# Antibody variants against a bacterial globin

The target is a globin from Staphylococcaceae: MTSPYEAIGQEKLYAVIDRFYDYVKADDRINHLFPAELNETARKQKQFLTQFLGGPSLYTEEHGHPMLRMRHLPFQITPAARDAWLENMHRALDDFEIDEPVKNYIFERLSLTATHMVNTE

The starting antibody Fv, numbered sequentially along each chain: VH: QVQLVQSGAEVKKPGASVKVSCKASGYTSTSDTDNWVRQAPGQGLEWMGEINPYLNTKYYDEKFQGRVTMTRDTSISTAYMELSRLRSDDTAVYYCARGDYSISDYLEYWGQGTTVTVSS VL: DIQMTQSPSFLSASVGDRVTITCRASQSIGNDLAWYQQKPEKAPKRLIYKASNLDSGVPSRFSGSGSGTEFTLTISSLQPEDFATYYCQQSVGYPLTFGQGTKLEIK

This is the structural model for those sequences.
């Protein structure tokens, strides 16, 4: 069975992620939660999403366990910030040719994960 | 509702290995995590490691690194923990426990425990 | 590693008493803390998750509070079935760690 990572492919996944951070940089609702320079952020996201979607364990091999709750503790992650993050990710996914079942699966998984990170009302 | 049923008690000699199984019945999901926790006689709870299929990660406590292997066979809803090079201070009750990563909740369901005795 | 320290380690109380058990983390864990009850020769049972949320079927006399580094488990009116050992556990960082336990006995 083809993993979501194999279905989207590395090149397209990386392009989606780069586009996503272009949108984040321009989005005043959430850009304050990110560093001014997004190059390292995007690199780590590429590693994480590769692994998350069933590809090689790139994130864990370099950075250890993702520890998503611990890494997000310093930030106020509200439901509004989650929604803005997901909106920008959905826009980025829509910008590329991706089979609808694959795109919907990726977005559903990311929606559950993003909701898990909410730590502030 | 989920029930976790573990394999039976084991008596082992130092230097041997033990493999404990943990079969889940009832509903399972892709956000379920498999955790292993042990408790030596009269002692507290000691976390050993986790398989997280939702994040596609495994993590073993440093104390067990190199001696423990944790696996899950989803086709039969069974998790396994294998501990090698056993020594007398590995004598404990070994629990499997299942959490749901999607709600930041570890160890909601626990198996009944498997007593492993290591003696010469 | 995040160390979890419970106090007291041992507590003697009577049926009807209000009991409070404290758990301290060596660094902030937000609200990612669970409480477990363990009776002799039984598996632990989770009572509370995310510091203050009661699991289904847990009596309302149990409550949890706290955030950051200090947490409490309170039993408002102790019942005979509440005599057990109680553990806190952080779930924010690996390795996951438990407090050393608090044994609650009948006076």
């Amino acid at each position: 069975m083809t993993s979501p990572y194999e279905a989207i492919g590395q090149e397209k996944l990386y392009a989606v992620i780069d586009r996503f951070y272009d949108y984040v940089k321009a989005d005043d609702r959430i850009n304050h939660l990110f560093p001014a320079e997004l190059n390292e952020t995007a690199r780590k996201q590429k590693q994480f999403l590769t692994q998350f979607l069933g590809g090689p364990s790139l994130y864990t091999e370099e950075h250890g366990h993702p520890m998503l709750r611990m890494r997000h503790l310093p930030f106020q992650i509200t439901p509004a910030a989650r929604d803005a993050w997901l909106e920008n990710m959905h826009r980025a996914l829509d910008d590329f040719e991706i089979d609808e079942p694959v795109k919907n699966y990726i977005f559903e998984r990311l929606s559950l994960t993003a909701t898990h990170m909410v730590n502030t009302e | 509702q989920v029930q976790l049923v573990q394999s039976g008690a084991e008596v082992k000699k130092p230097g041997a290995s033990v493999k404990v199984s943990c079969k889940a019945s009832g509903y399972t999901s892709t956000s379920d995590t498999d955790n292993w926790v042990r408790q030596a006689p009269g002692q507290g709870l000691e976390w050993m490691g986790e398989i997280n299929p939702y994040l596609n990660t495994k993590y073993y406590d440093e104390k067990f690194q190199g001696r423990v292997t944790m696996t899950r066979d989803t086709s039969i809803s069974t998790a396994y923990m294998e501990l090698s090079r056993l020594r007398s201070d590995d004598t404990a009750v070994y629990y499997c426990a299942r959490g749901d990563y999607s709600i930041s909740d570890y160890l909601e369901y626990w198996g009944q425990g498997t007593t492993v005795t290591v003696s010469s | 590693d995040i160390q979890m320290t419970q106090s007291p380690s041992f507590l003697s109380a009577s049926v009807g008493d209000r009991v409070t058990i404290t758990c301290r983390a060596s660094q902030s864990i937000g609200n990612d803390l669970a409480w477990y009850q363990q009776k002799p020769e039984k598996a632990p049972k989770r009572l509370i998750y995310k510091a203050s949320n009661l699991d289904s079927g847990v009596p309302s006399r149990f409550s949890g509070s706290g955030s950051g580094t200090e947490f409490t488990l309170t039993i408002s009116s102790l019942q005979p079935e509440d005599f057990a050992t109680y553990y806190c556990q952080q779930s924010v960082g690996y390795p996951l760690t438990f407090g050393q336990g608090t044994k609650l006995e009948i006076k």

Every structure and every effect on binding described here comes from computation, not from experiment.

## 1. Heavy-chain L55→T

Q: Heavy-chain L55, in CDR-H2, rests against the target's F48 and F52. What happens with threonine there?

A: The variant comes out behind the start in the prediction and cannot be placed reliably on the target. Short, polar threonine probably covers the aromatic rings less well than leucine. The start remains the working design.

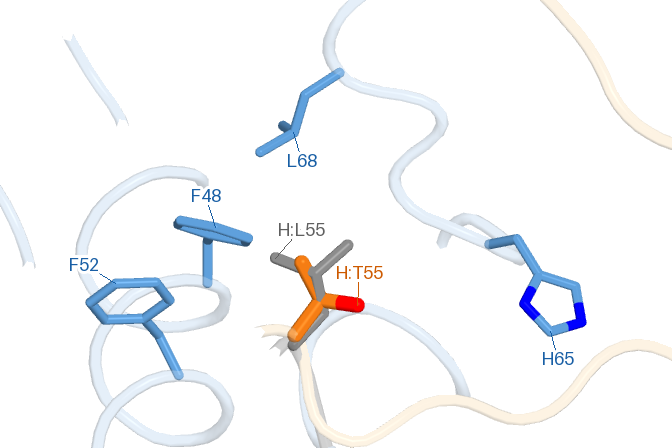
Heavy-chain L55→T near target F48, F52, H65 and L68, with the old side chain gray, the new one orange and target residues blue. Dashes in these pictures mark polar contacts in a single prediction; the description keeps to bonds found in a majority of the models.

## 2. Light-chain D32→E

Q: Light-chain D32, in CDR-L1, forms a salt bridge with target R69. How does glutamate compare?

A: The edit is predicted to diminish binding, so D32 stays. The new contacts are uncertain, but the charge is unchanged, which suggests that the extra methylene puts the carboxylate out of position.

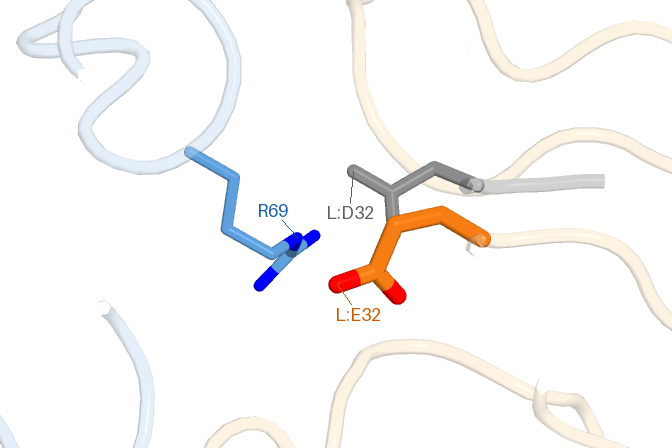
Light-chain D32→E beside target R69.

## 3. Light-chain V92→M

Q: In CDR-L3, light-chain V92 nestles against target R69, M70 and L73. What does methionine do here?

A: The calculation disfavors it and settles on no dependable binding mode. Both residues are nonpolar, so valine's compact shape may be what suits this spot. V92 is kept.

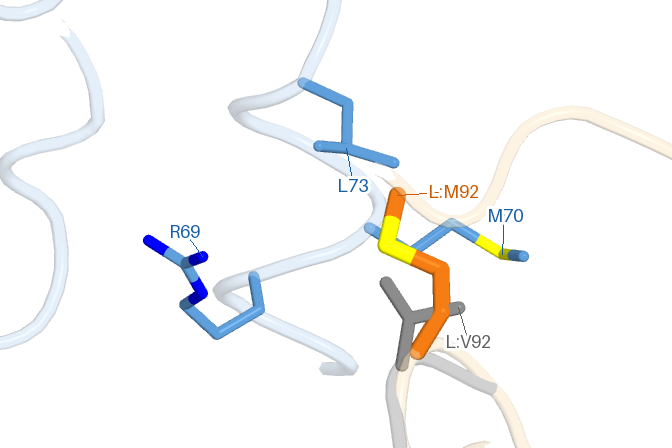
Light-chain V92→M, laid onto the earlier design's pose, with target R69, M70 and L73.

## 4. Heavy-chain S104→G / light-chain Y94→M

Q: Heavy-chain S104, in CDR-H3, grazes target R69 and H116, while light-chain Y94, in CDR-L3, lies against target H65 and M67. What follows from changing both?

A: The modelled interface improves, and this becomes the working design. G104 only brushes H116, M94 keeps the tyrosine's partners, and heavy-chain T57 loses its hydrogen bond to H65. Flexible methionine may fit more easily than a rigid ring, though this variant alone cannot credit either edit.

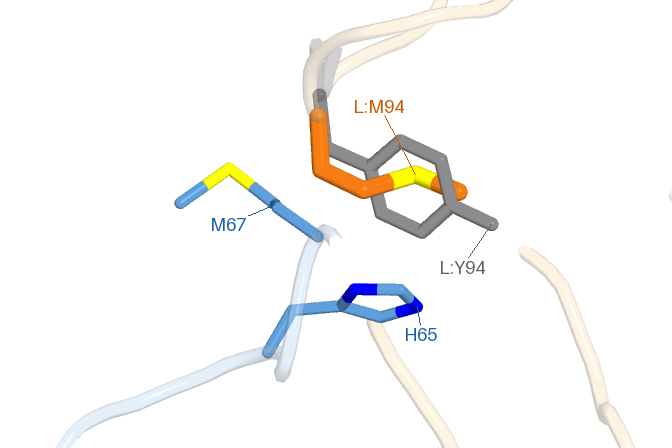
Light-chain Y94→M with target H65 and M67.

## 5. Heavy-chain T57→S / light-chain I29→H

Q: Heavy-chain T57, in CDR-H2, leans on target P66, and light-chain I29, in CDR-L1, just reaches target L73. How do serine and histidine fare?

A: The pair falls far behind in the prediction and is dropped. No trustworthy pose emerges. Losing threonine's methyl group could loosen the packing, or histidine could disturb CDR-L1, but the effects cannot be separated.

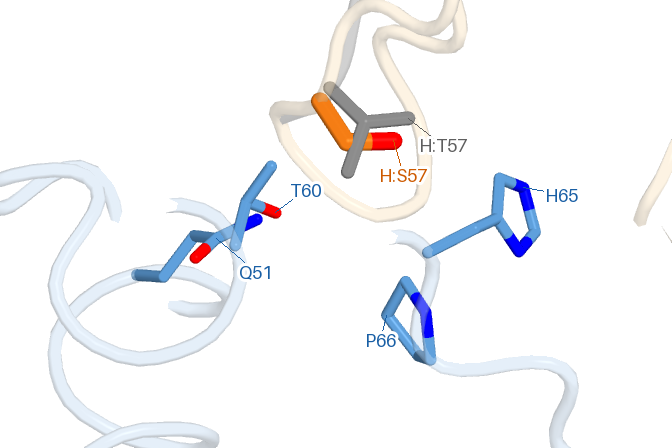
Heavy-chain T57→S among target Q51, T60, H65 and P66.

## 6. Light-chain V92→W

Q: Light-chain V92 still contacts target R69, M70 and L73. What if it becomes tryptophan?

A: This variant is expected to be a much weaker binder, and V92 stays. Its placement is uncertain, but together with the methionine result it points to limited room at this position.

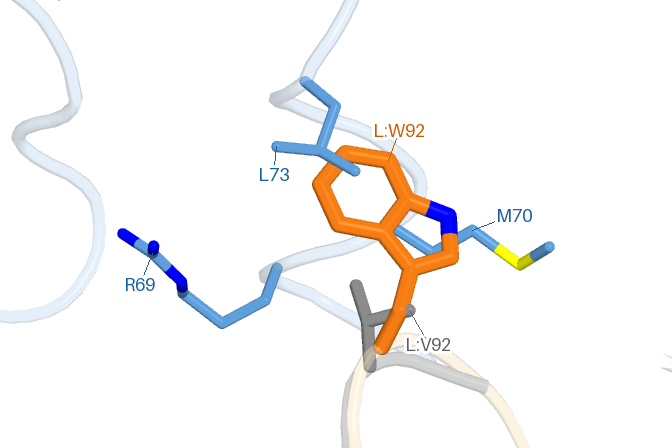
Light-chain V92→W, overlaid on the earlier design's pose, with target R69, M70 and L73.

## 7. Light-chain G93→L

Q: Light-chain G93, in CDR-L3, makes only glancing contact with target M67 and M70. What is the effect of leucine?

A: The calculation strongly disfavors it, leaving the working design unchanged. There is no reliable structure to inspect. Leucine's branched shape may fit poorly here, at least in this version of the antibody.

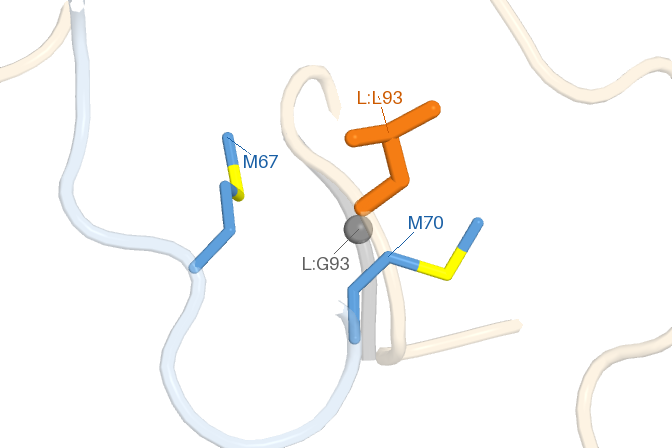
Light-chain G93→L near target M67 and M70.

## 8. Light-chain M94→F

Q: Light-chain M94 sits against target H65 and M67. How does phenylalanine compare?

A: The edit is predicted to diminish binding sharply and is not kept. The binding geometry is unresolved, but a stiff aromatic ring plausibly adapts to these neighbors less well than methionine.

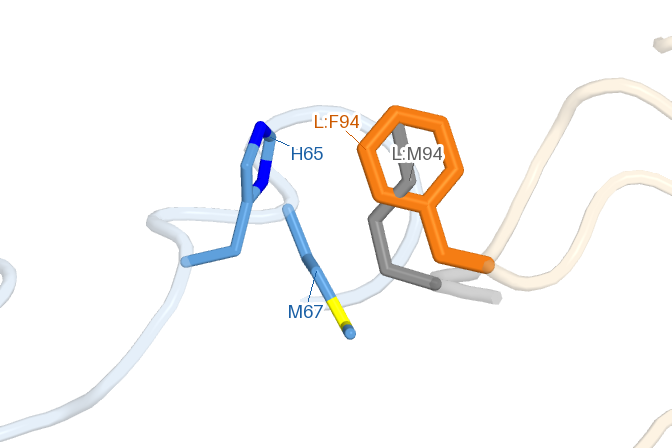
Light-chain M94→F with target H65 and M67.

## 9. Light-chain M94→Y

Q: What happens if light-chain M94, touching target H65 and M67, returns to tyrosine while heavy-chain G104 stays?

A: The modelled interface deteriorates, so M94 is retained. Tyrosine meets the same residues, and heavy-chain T57 even regains its hydrogen bond to H65, so the contacts do not explain the drop. The comparison does show that methionine contributes to the gain in variant 4.

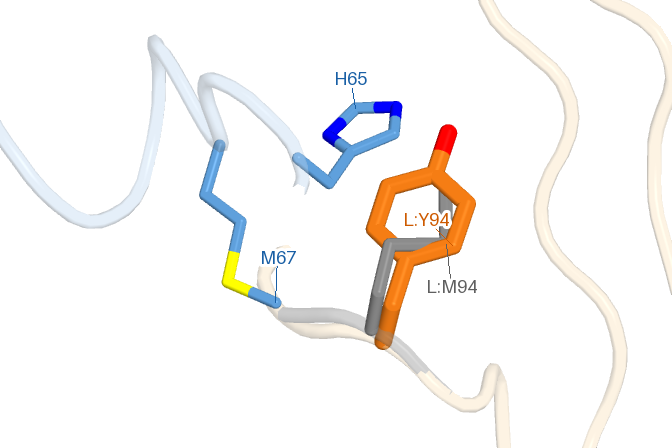
Light-chain M94→Y with target H65 and M67.

## 10. Heavy-chain Y54→F / light-chain M94→Y

Q: Heavy-chain Y54, in CDR-H2, lies against target F52 and R109. Its side chain hydrogen-bonds to target T113 and the R109 backbone, and its own backbone bonds to R109. Light-chain M94 touches target H65 and M67. How do phenylalanine and tyrosine do in their places?

A: The variant comes out behind in the prediction, and neither edit is kept. F54 retains the packing and its own backbone bond and adds target L112, but the hydroxyl's bonds are gone. Y94 still meets H65 and M67.

Elsewhere, heavy-chain L55 reaches target L68, and heavy-chain N56 and T57 gain hydrogen bonds to the F52 backbone and H65, respectively. Light-chain N31 loses its bond to R69, and light-chain V92 leaves target L73. The missing hydroxyl may matter, but M94→Y is disfavored alone and could account for the result.

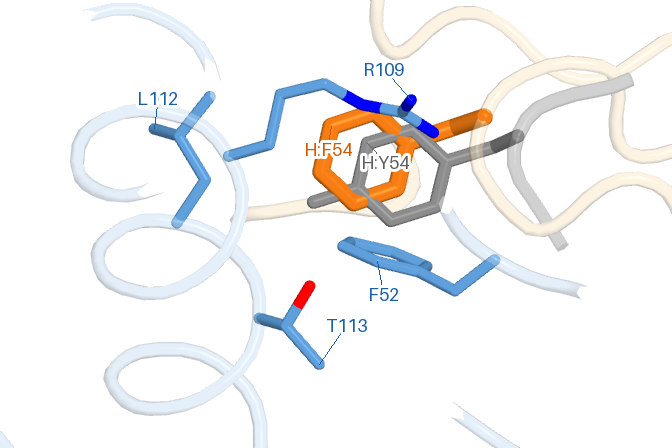
Heavy-chain Y54→F among target F52, R109, L112 and T113.

## 11. Heavy-chain P53→L

Q: Heavy-chain P53, in CDR-H2, has no lasting contact with the target. What does leucine change?

A: The edit is predicted to boost binding greatly and joins the working design. L53 makes no consistent contact either, so the explanation is probably indirect. Removing proline's backbone constraint may help the loop present neighboring Y54 and L55.

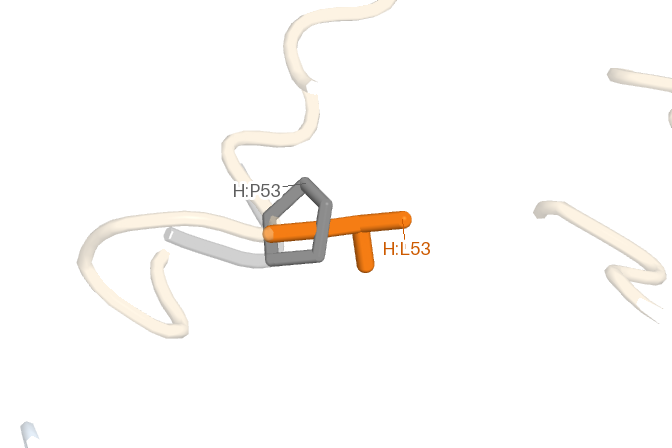
Heavy-chain P53→L, with no target residue close enough to draw.

## 12. Light-chain M94→Y

Q: With heavy-chain L53 in place, light-chain M94 rests on target H65. How does tyrosine fare in this setting?

A: It is again disfavored by the calculation, and M94 stays. Y94 touches both H65 and target M67, and heavy-chain N56 gains a hydrogen bond to the backbone of target F52. Added contacts evidently need not mean a better prediction, and they leave this result unexplained.

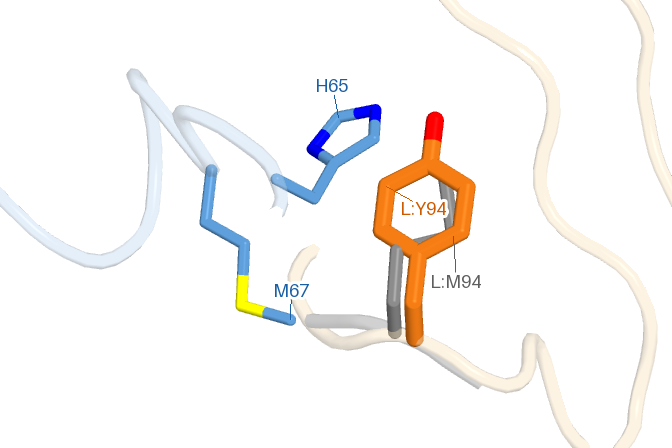
Light-chain M94→Y beside target H65 and M67.

## 13. Light-chain D32→A

Q: Light-chain D32 pairs with the positive charge of target R69. What follows from replacing it with alanine?

A: A much weaker binder is expected, so the edit is dropped. A32 has no stable hold on the target, and the backbone of heavy-chain Y101 loses its hydrogen bond to target H116. The salt bridge likely anchors this part of the interface.

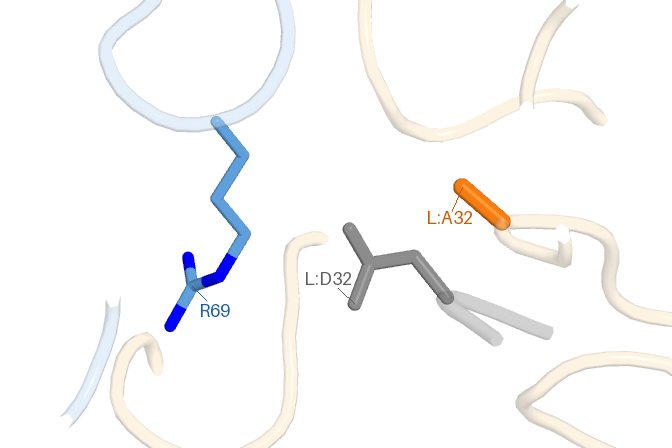
Light-chain D32→A beside target R69.

## 14. Light-chain N31→D / K50→H

Q: Light-chain N31, in CDR-L1, hydrogen-bonds to target R69, and light-chain K50, in CDR-L2, skims target H116. What do aspartate and histidine bring?

A: The prediction is about level, and the working design stays as it is. D31 forms a salt bridge with R69, while H50 makes no persistent contact. Another acid may add little when light-chain D32 already pairs with R69, or the edits may offset each other.

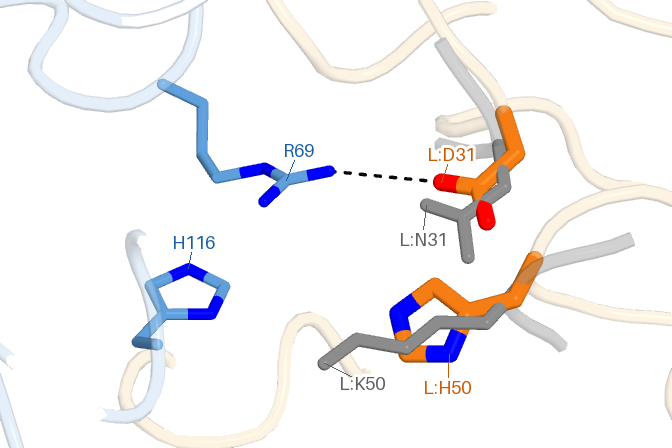
Light-chain N31→D / K50→H with target R69 and H116.

## 15. Light-chain G93→M

Q: Light-chain G93 now lightly brushes target M70. What happens with methionine?

A: The variant comes out ahead in the prediction and becomes the working design. M93 settles against target M67 and M70, and light-chain V92 gains a backbone-to-backbone hydrogen bond with M70, although light-chain framework residue I2 loses touch with M70.

An unbranched, flexible side chain may follow this nonpolar surface where leucine could not. Leucine was tried before heavy-chain P53→L, however, so the background also differs.

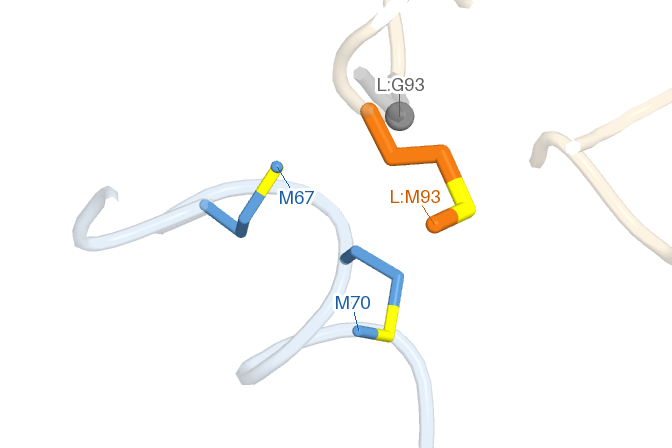
Light-chain G93→M near target M67 and M70.

## 16. Light-chain D32→Y / M94→Y

Q: Light-chain D32 holds its salt bridge to target R69, and light-chain M94 contacts target H65 and M67. What if both become tyrosine?

A: The calculation heavily disfavors the pair, which yields no credible pose and is discarded. Earlier variants suggest that losing either the acid or the methionine is costly, but this one cannot apportion the loss.

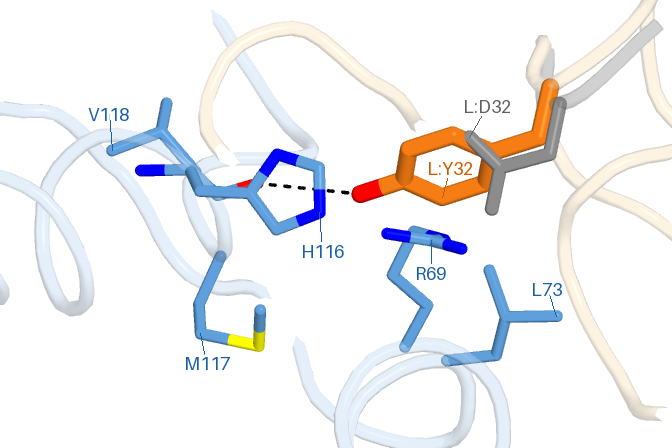
Light-chain D32→Y with target R69, L73, H116, M117 and V118.

## 17. Light-chain D32→Y

Q: What if only light-chain D32, the salt-bridge partner of target R69, becomes tyrosine?

A: The modelled interface deteriorates severely, and D32 is kept. Y32 lies against R69, which gains a salt bridge to heavy-chain D105 and a hydrogen bond to the backbone of light-chain S91 but loses its bond to light-chain N31. These new partners apparently cannot replace a short, well-placed acid at position 32.

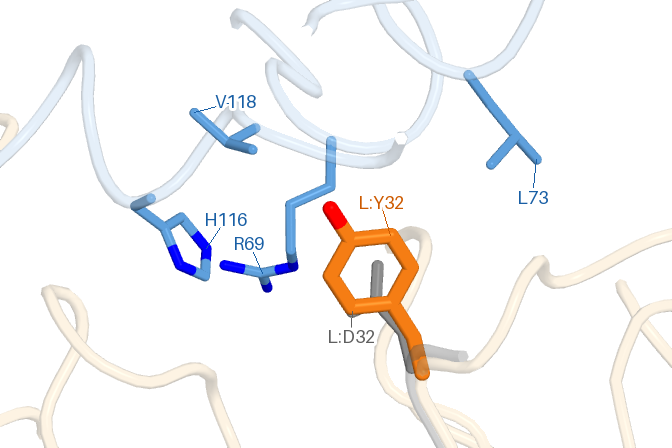
Light-chain D32→Y with target R69, L73, H116 and V118.

## What this target wants from a binder

Variant 15 is the best overall, carrying heavy-chain P53→L / S104→G and light-chain G93→M / Y94→M. It comes out far ahead of the start in the prediction, and its interface is modelled with confidence.

Its sequence: VH: QVQLVQSGAEVKKPGASVKVSCKASGYTSTSDTDNWVRQAPGQGLEWMGEINLYLNTKYYDEKFQGRVTMTRDTSISTAYMELSRLRSDDTAVYYCARGDYSIGDYLEYWGQGTTVTVSS VL: DIQMTQSPSFLSASVGDRVTITCRASQSIGNDLAWYQQKPEKAPKRLIYKASNLDSGVPSRFSGSGSGTEFTLTISSLQPEDFATYYCQQSVMMPLTFGQGTKLEIK

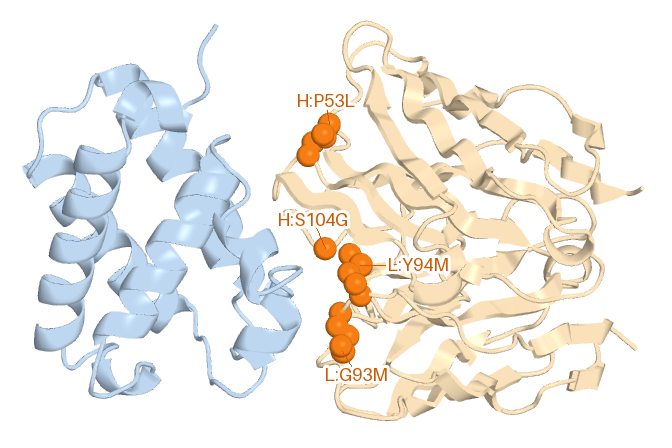
The whole final complex, with the target pale blue, the binder pale orange and side chains that differ from the start as orange spheres.

On the light chain, the predictions favor aspartate at 32 facing target R69, with a hydrogen bond from N31 alongside. They prefer compact valine at 92 against target R69, M70 and L73, and flexible methionines at 93 and 94 over target H65, M67 and M70.

On the heavy chain, they favor leucine over threonine at 55, against target F48 and F52, and leucine over proline at 53, probably for the shape of the loop. The modelled interface also relies on heavy-chain Y54 at target F52, R109 and T113, heavy-chain N56 at target Q51, heavy-chain T57 and Y59 around target H65, and heavy-chain Y101 at target H116. None of these is varied alone, so their exact needs remain open, as does the separate value of heavy-chain G104.

The light-chain choices that the predictions advise against are a longer acid or a neutral residue at 32, larger side chains at 92, leucine at 93, and phenylalanine or tyrosine at 94.